The target is ribosomal RNA large subunit methyltransferase H from Alphaproteobacteria.

Target sequence: MRLIISAIGLLKKGPESELVADYLKRLRGQAKQIGISHIDILEAKERTSGDDKKNLEAELLISQIPSNRKLIALDEHGRHITSRELANLVQKNLDQGVQNLCFVIGGADGLSEIVLELAEDKICLGKMTWPHQLVRVMLIEQLWRGVSILTNHPYHRD

Starting minibinder: NRDEREAVKQQLYDLFEANSPNEKLQRIAKRAIDVFVRIVERSDDDDDEDEELVNIYVAFAKVLFPDISPDEVRELLRSLAAAIRAERRQ

Structure prediction before any mutation:
């Protein structure tokens, strides 16, 4: 199975990009044990203005993913999930033979209805409002934690 | 002209319907065309920007409809942009 993160915004070199790189390296190191062959982060440039910014960003996000996929939207109105629920979500898609598991992260204004209607699931990484670039960092950390749970790696402690 | 725009939109809709019986995907694709139209209407006449937008929407359509002809989608989107631009010159 491939894990794909399609996200609005280019991460500048700095603390966020370093954290993403570190967690992505750890995640790749363990993910093959459970059948996750590739993990890709696809970035799209944030649109700066206009009434249709979110809609154009939605088409950009979708244009970057394979047509044979399961689509999960990160949305502030999505269901709140635990780290174990994210681990179970990953395992469920592995068991179902999903070829591409795709997470989408919108820009500063969030996701348009186009993406939300296409999504198989909508999740939220907590009740607080987060900067969209930080959501990417948190998602990669939680995916690493999820694989740690699935592989009994000591990173996750109950 | 307005009639030309609507004719090209209908050809796009017919192409989407021909490539999937999934009414949800058809509806999403039709709404995306409405977004395309609004972006072209609100932008300056710029052939390079129109072509960039066309390429995004061709890729988007291919994701929704894996068997759709990207060349047919591209040609119809170019015709749609041209029809919108023609209306603005009047």
């Amino acid at each position: 199975m491939r894990l794909i993160i399609s996200a609005i915004g280019l991460l500048k070199k700095g603390p966020e990009s370093e954290l993403v790189a570190d967690y992505l390296k750890r995640l790749r190191g363990q993910a093959k044990q459970i059948g996750i062959s590739h993990i890709d982060i696809l970035e799209a440039k944030e649109r700066t203005s206009g009434d249709d910014k979110k809609n154009l960003e939605a088409e950009l996000l979708i244009s970057q993913i394979p047509s044979n996929r399961k689509l999960i939207a990160l949305d502030e109105h999505g269901r709140h999930i635990t780290s174990r629920e994210l681990a179970n979500l990953v395992q469920k898609n592995l068991d179902q033979g999903v070829q591409n598991l795709c997470f989408v992260i919108g820009g500063a204004d969030g996701l348009s209805e186009i993406v939300l209607e296409l999504a198989e699931d909508k999740i939220c990484l907590g009740k607080m409002t987060w900067p969209h670039q930080l959501v990417r960092v948190m998602l990669i950390e939680q995916l690493w934690r999820g694989v740690s749970i699935l592989t009994n790696h000591p990173y996750h402690r109950d | 002209n307005r009639d030309e725009r609507e004719a090209v939109k209908q050809q796009l809709y017919d192409l989407f319907e021909a490539n999937s019986p999934n009414e949800k995907l058809q509806r999403i694709a039709k709404r995306a065309i409405d977004v395309f139209v609004r972006i072209v209407e609100r932008s300056d006449d710029d052939d390079d920007e129109d072509e960039e937008l066309v390429n995004i929407y061709v890729a988007f359509a291919k994701v929704l409809f894996p068997d759709i002809s990207p060349d047919e989608v591209r040609e119809l989107l170019r015709s749609l942009a041209a029809a919108i631009r023609a209306e603005r010159r009047q």

All structures and changes in binding described here are computed, and none has been confirmed by measurement.

How does I28M/I39L compare with the starting design, the first incumbent?

Prediction: It underperforms badly in silico. On the binder's helix 2, Ile28 rests against target Glu117 and Leu118, and Ile39 against target Asp52 and Leu56. The variant cannot be placed reliably, so side-chain shape may matter at one or both sites. The incumbent stays.

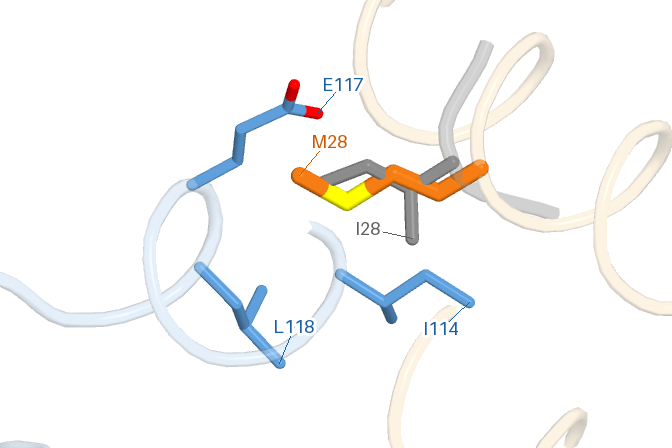
I28M beside target Ile114, Glu117 and Leu118, with the old side chain gray, the new one orange and target residues blue. Only one of the repeated predictions is pictured each time, with dashes for its possible hydrogen bonds; some don't hold up in repeat predictions, and the text doesn't count them.

What does R31K/V35T do?

Prediction: Predicted binding is greatly improved, making this the incumbent. On helix 2, Lys31 keeps arginine's salt bridge to target Glu117, and Thr35 keeps valine's contacts with target Asp52 and Asn55. Threonine's hydroxyl may suit those polar neighbours, but such similar contacts do not explain so large a gain.

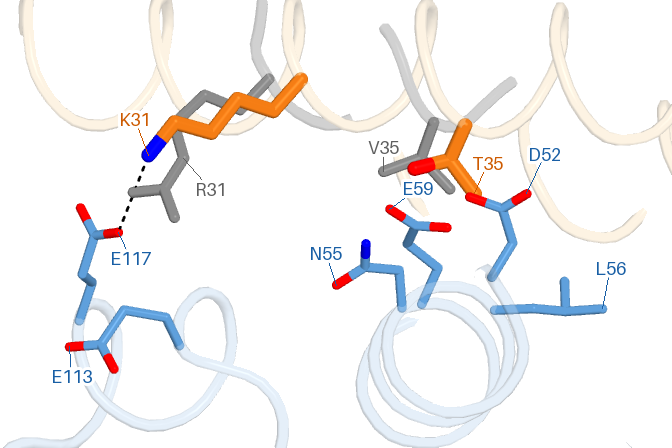
V35T and R31K with target Asp52, Asn55 and Glu117.

How does A32W/F60Y fare?

Prediction: It is predicted to bind much more weakly and is dropped. Binder Ala32 (helix 2) and Phe60 (helix 3) both touch target Glu59, and Phe60 also meets target Ile62. No dependable complex emerges. Tryptophan may crowd the space that alanine occupies, though its effect is not isolated.

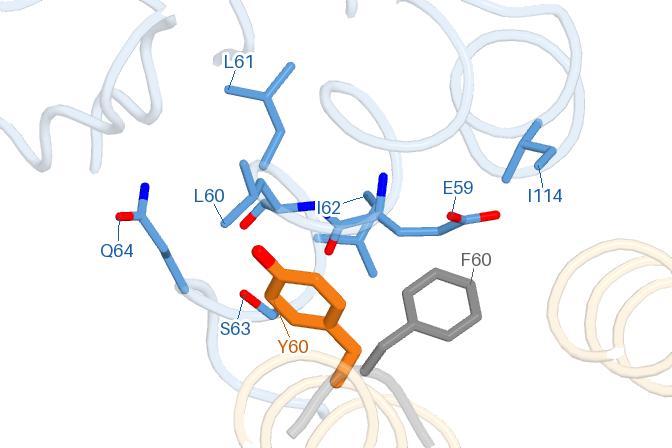
F60Y laid onto the incumbent's pose, near target Glu59, Ile62 and Ile114.

What follows from R38D/F60M?

Prediction: Predicted binding is sharply reduced, so the incumbent holds. Arg38, on helix 2, forms a salt bridge with target Asp52, which aspartate would probably repel. Methionine meanwhile removes the binder's aromatic ring beside target Ile62. Either could hurt, and the variant's placement is uncertain.

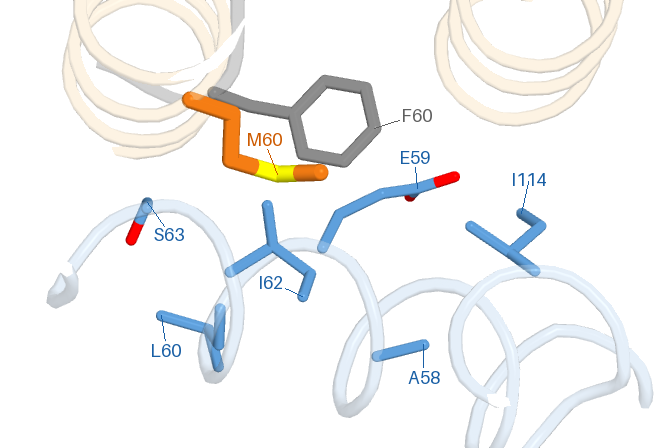
F60M laid onto the incumbent's pose, near target Glu59, Ile62 and Ile114.

How does E52M/P66G compare?

Prediction: It falls far behind in silico and is discarded. Binder Glu52, on helix 3, pairs with target Arg47, which uncharged methionine only grazes. In the binder's loop, glycine loses Pro66's contact with target Ser67 and may add flexibility. Binder Glu49 picks up a bridge to Arg47, apparently without making up the difference.

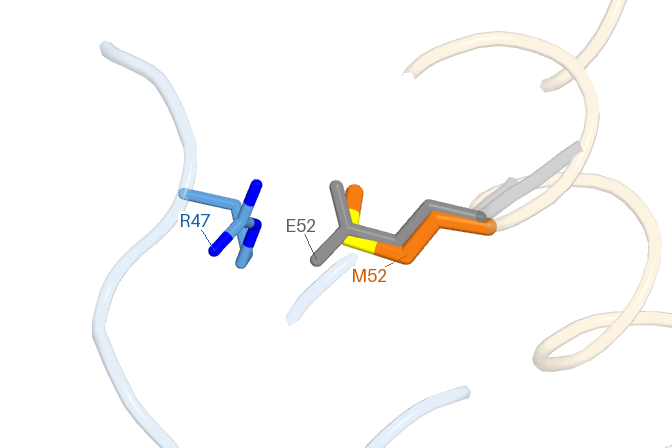
E52M beside target Arg47.

What is the effect of A59L/P66A?

Prediction: Much weaker binding is expected, and neither mutation is kept. Binder Ala59, on helix 3, lies against target Ser63, and binder Pro66 against target Ser67. With no trustworthy model of the new complex, added bulk and a looser loop remain only possible causes.

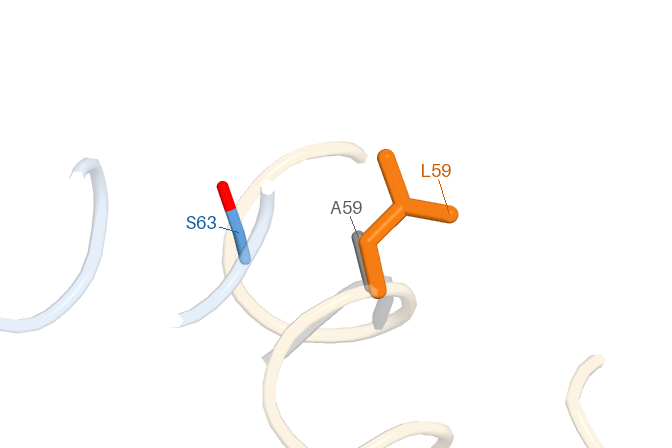
A59L laid onto the incumbent's pose, beside target Ser63.

Where does I28F/K62R stand?

Prediction: It underperforms heavily in silico and is set aside. Binder Ile28 contacts target Leu118, while Lys62 on helix 3 only brushes target Ser67. The variant has no reliable bound position. A rigid ring may fit poorly in isoleucine's place, but the arginine could also contribute.

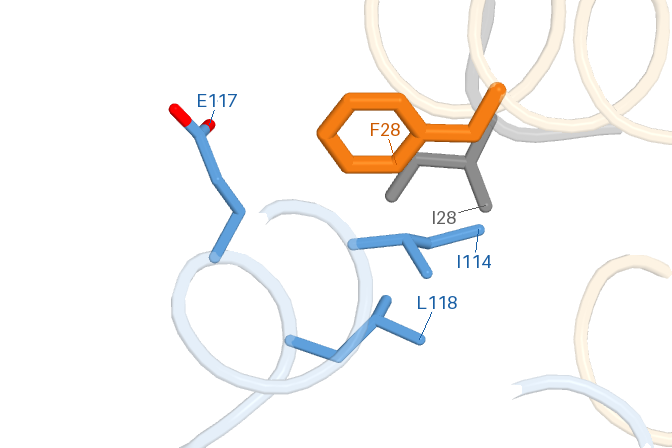
I28F with target Ile114, Glu117 and Leu118.

What happens with V37T/Y57S?

Prediction: It is predicted to bind more tightly and becomes the incumbent. Position 37, on helix 2, has no lasting target contact in either form. Tyr57, on helix 3, touches target Leu56 and hydrogen-bonds to target Glu59, which serine scarcely reaches. Binder Phe60 regains a contact with target Ile114 that was lost with R31K/V35T. That may help, but the contacts offer no clear explanation.

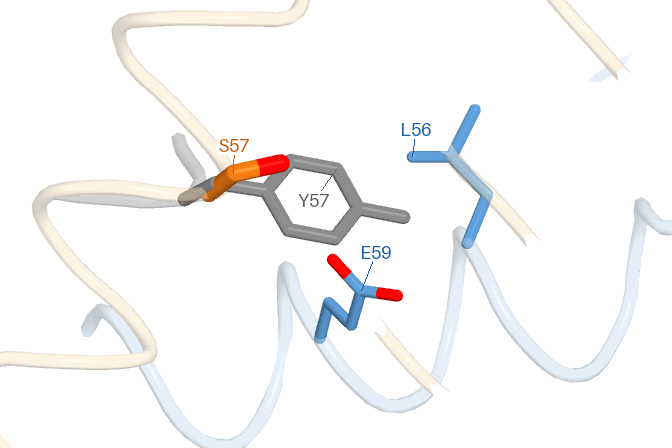
Y57S with target Leu56 and Glu59.

How does A32T/F60N perform?

Prediction: Predicted binding is reduced, and the incumbent remains. Binder Thr32 touches target Glu59 as alanine does. Binder Asn60 still meets target Glu59 and Ile62 and adds a hydrogen bond to the Glu59 backbone, but loses target Ile114. The polar bond may be a poor trade for the ring's hydrophobic reach.

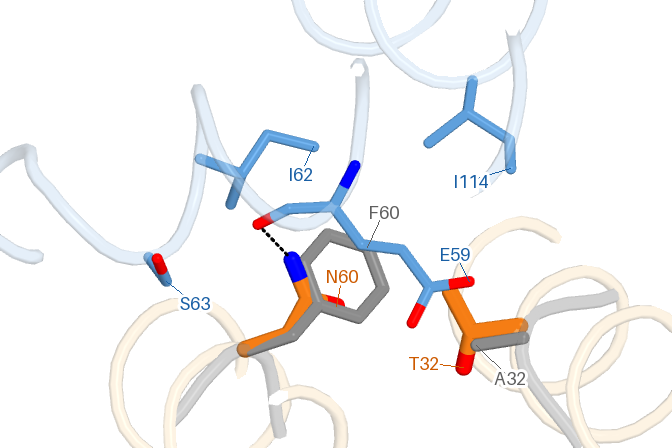
F60N and A32T with target Glu59, Ile62 and Ile114.

What does I56L/S57H/F60Y do on helix 3?

Prediction: Predicted binding is essentially unchanged, so the incumbent stays. Binder Ile56 touches target Leu56 and Leu60, but its replacement reaches only Leu60. Binder His57 gains a hydrogen bond to target Glu59, while Tyr60 keeps target Glu59 and Ile62 and loses Ile114. Gains and losses may cancel, and tyrosine is tolerated in this combination.

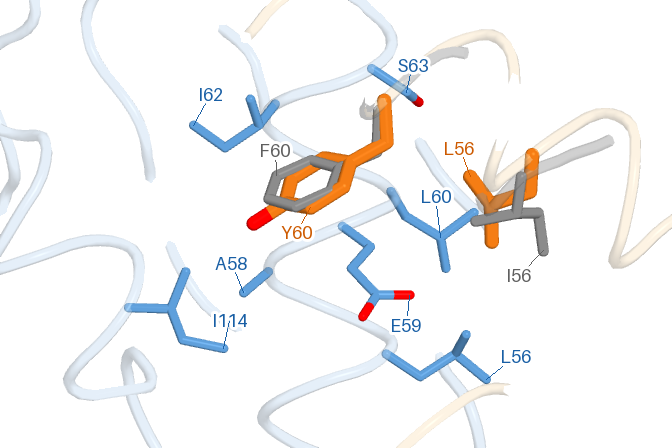
F60Y and I56L with target Leu56, Glu59, Leu60, Ile62 and Ile114.

How about F60A/K62R?

Prediction: It is predicted to bind far more weakly and is not adopted. Binder Ala60 retains target Glu59 but loses both Ile62 and Ile114. Binder Arg62, like lysine, hardly reaches target Ser67, so the lost hydrophobic packing is the likelier cause.

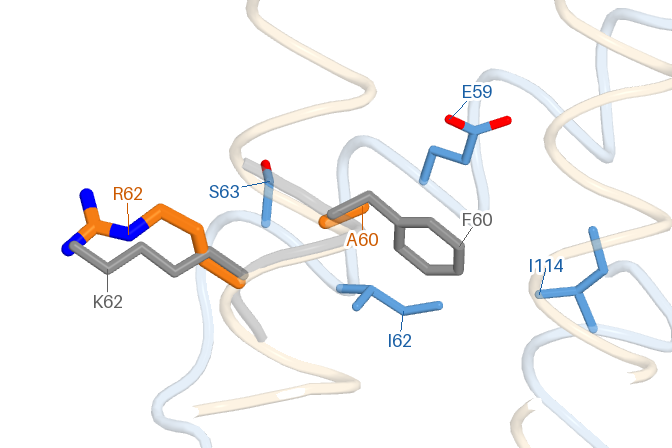
F60A and K62R with target Glu59, Ile62 and Ile114.

What comes of R27K/P66T?

Prediction: The variant underperforms in silico and is dropped. Arg27, on helix 2, forms a salt bridge with target Glu117. Lysine has the same charge but makes no stable contact, perhaps because it is shorter. In the binder's loop, threonine also gives up most of proline's contact with target Ser67.

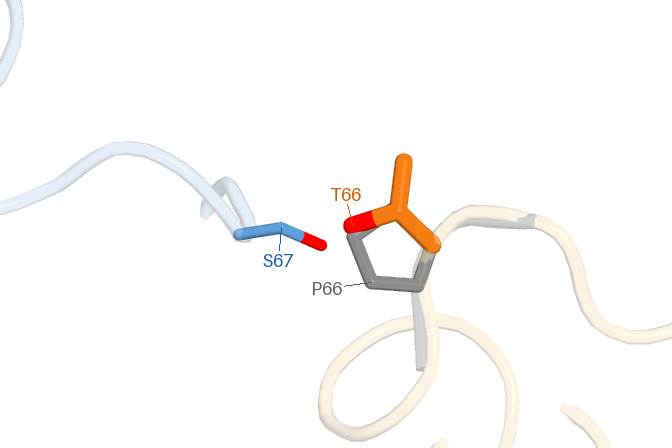
P66T beside target Ser67.

How does E52A/I56W fare?

Prediction: Computed binding drops steeply, leaving the incumbent in place. Alanine cannot supply binder Glu52's salt bridge to target Arg47, and tryptophan may be too large for binder Ile56's seat on target Leu56 and Leu60. The modelled complex is too uncertain to confirm either idea.

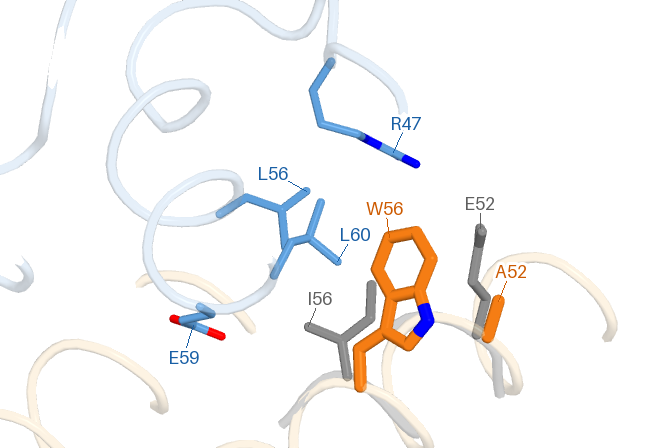
I56W and E52A with target Arg47, Leu56 and Leu60.

What is the effect of K31I/A61I/V63N?

Prediction: It outperforms the incumbent in silico and replaces it. Binder Ile31 keeps lysine's contact with target Ile114 but gives up the bridge to Glu117. On helix 3, position 61 stays off the interface. Asn63 preserves valine's contacts with target Ile62, Ser63 and Ser67, and adds hydrogen bonds to target Arg69 and the backbone of Ile62 and Ile65. An amide both donates and accepts hydrogen bonds, which plausibly suits this spot where a target helix gives way to a loop, although no single mutation can be credited.

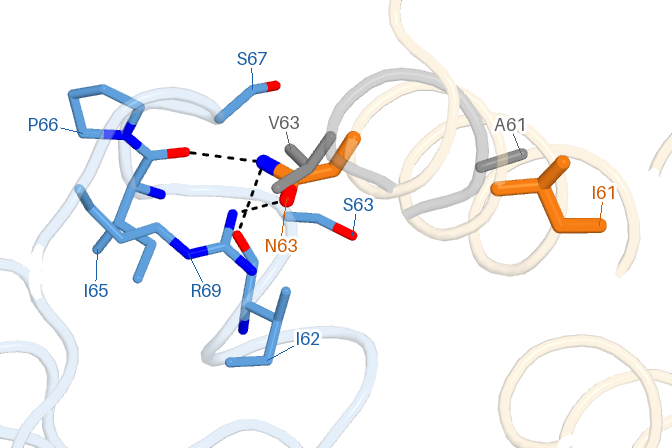
V63N and A61I with target Ile62, Ile65, Ser67 and Arg69.

Where does R27K/F60H stand?

Prediction: Weaker binding is predicted, and the incumbent holds. Binder Lys27 again fails to bridge to target Glu117. Binder His60, smaller and more polar than phenylalanine, keeps target Glu59 and Ile62 but loses Ile114 and a hydrogen bond from its own backbone to target Ser63. Both mutations may contribute.

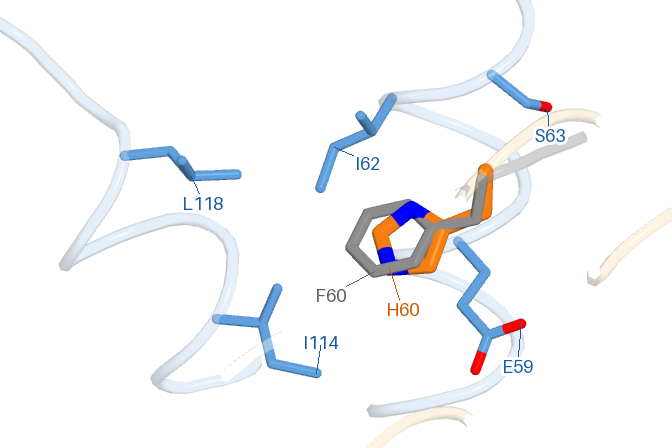
F60H with target Glu59, Ile62, Ser63 and Ile114.

What happens with A32L/R38D?

Prediction: Predicted binding is greatly reduced, so neither mutation is kept. Binder Leu32 makes fuller contact with target Glu59 than alanine does, but binder Asp38 loses the salt bridge and nearly all contact with target Asp52. Like charges probably repel here, which fits both variants carrying R38D, though neither tests it alone.

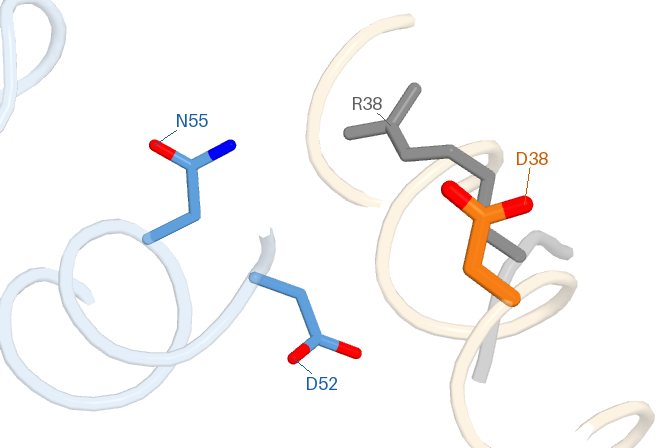
R38D with target Asp52 and Asn55.

How does L53R/A59K compare?

Prediction: It roughly ties in silico, and the incumbent stays. On helix 3, Leu53 only skims target Leu56, whereas arginine lies against it and forms a salt bridge with target Glu46. Binder Lys59 gains contact with target Ser63, but binder Asn63 loses that contact and its backbone hydrogen bond to target Ser67. The new interactions may merely offset the old.

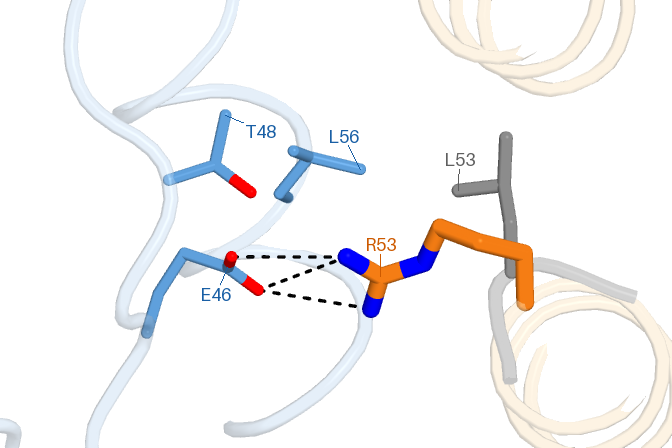
L53R with target Glu46, Thr48 and Leu56.

The best design overall is the one produced by K31I/A61I/V63N. It differs from the start by R31I/V35T/V37T/Y57S/A61I/V63N and is predicted to bind much more tightly, with a confidently modelled interface.

Final sequence: NRDEREAVKQQLYDLFEANSPNEKLQRIAKIAIDTFTRIVERSDDDDDEDEELVNISVAFIKNLFPDISPDEVRELLRSLAAAIRAERRQ

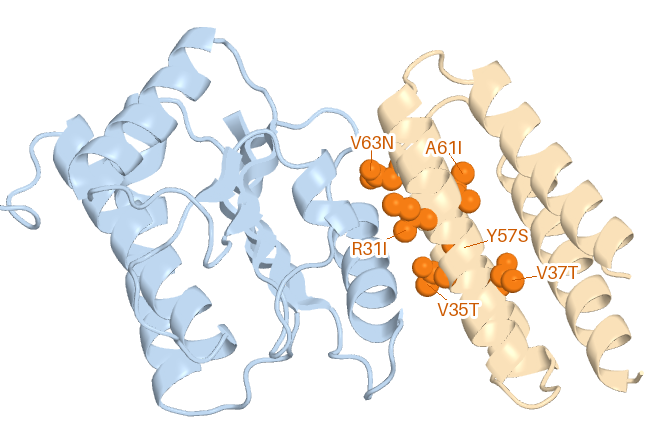
The final complex, with the target pale blue, the binder pale orange and side chains that differ from the start as orange spheres.

The predictions favor a binder whose helices 2 and 3 combine hydrophobic packing with matched charges. Binder Ile28, Ile31, Phe60 and Leu64 cover target Ile62, Ile114 and Leu118, while binder Ile56 covers target Leu56 and Leu60. Position 60 appears to want a large aromatic side chain: phenylalanine, with tyrosine tolerated in one combination. Arginines at binder positions 27, 38 and 42 pair with target Glu117 and Asp52, and binder Glu52 pairs with target Arg47. Small polar side chains suit two sites, with binder Thr35 hydrogen-bonding to target Asn55 and binder Asn63 to target Arg69 and nearby backbone.

The predictions disfavor variants with aspartate at binder position 38, lysine at 27, an uncharged residue at 52, or a smaller or nonaromatic one at 60. The same holds for replacing Ile28 or Pro66, enlarging Ala32, or placing tryptophan at 56. Because every variant combines mutations, each of these preferences is an inference.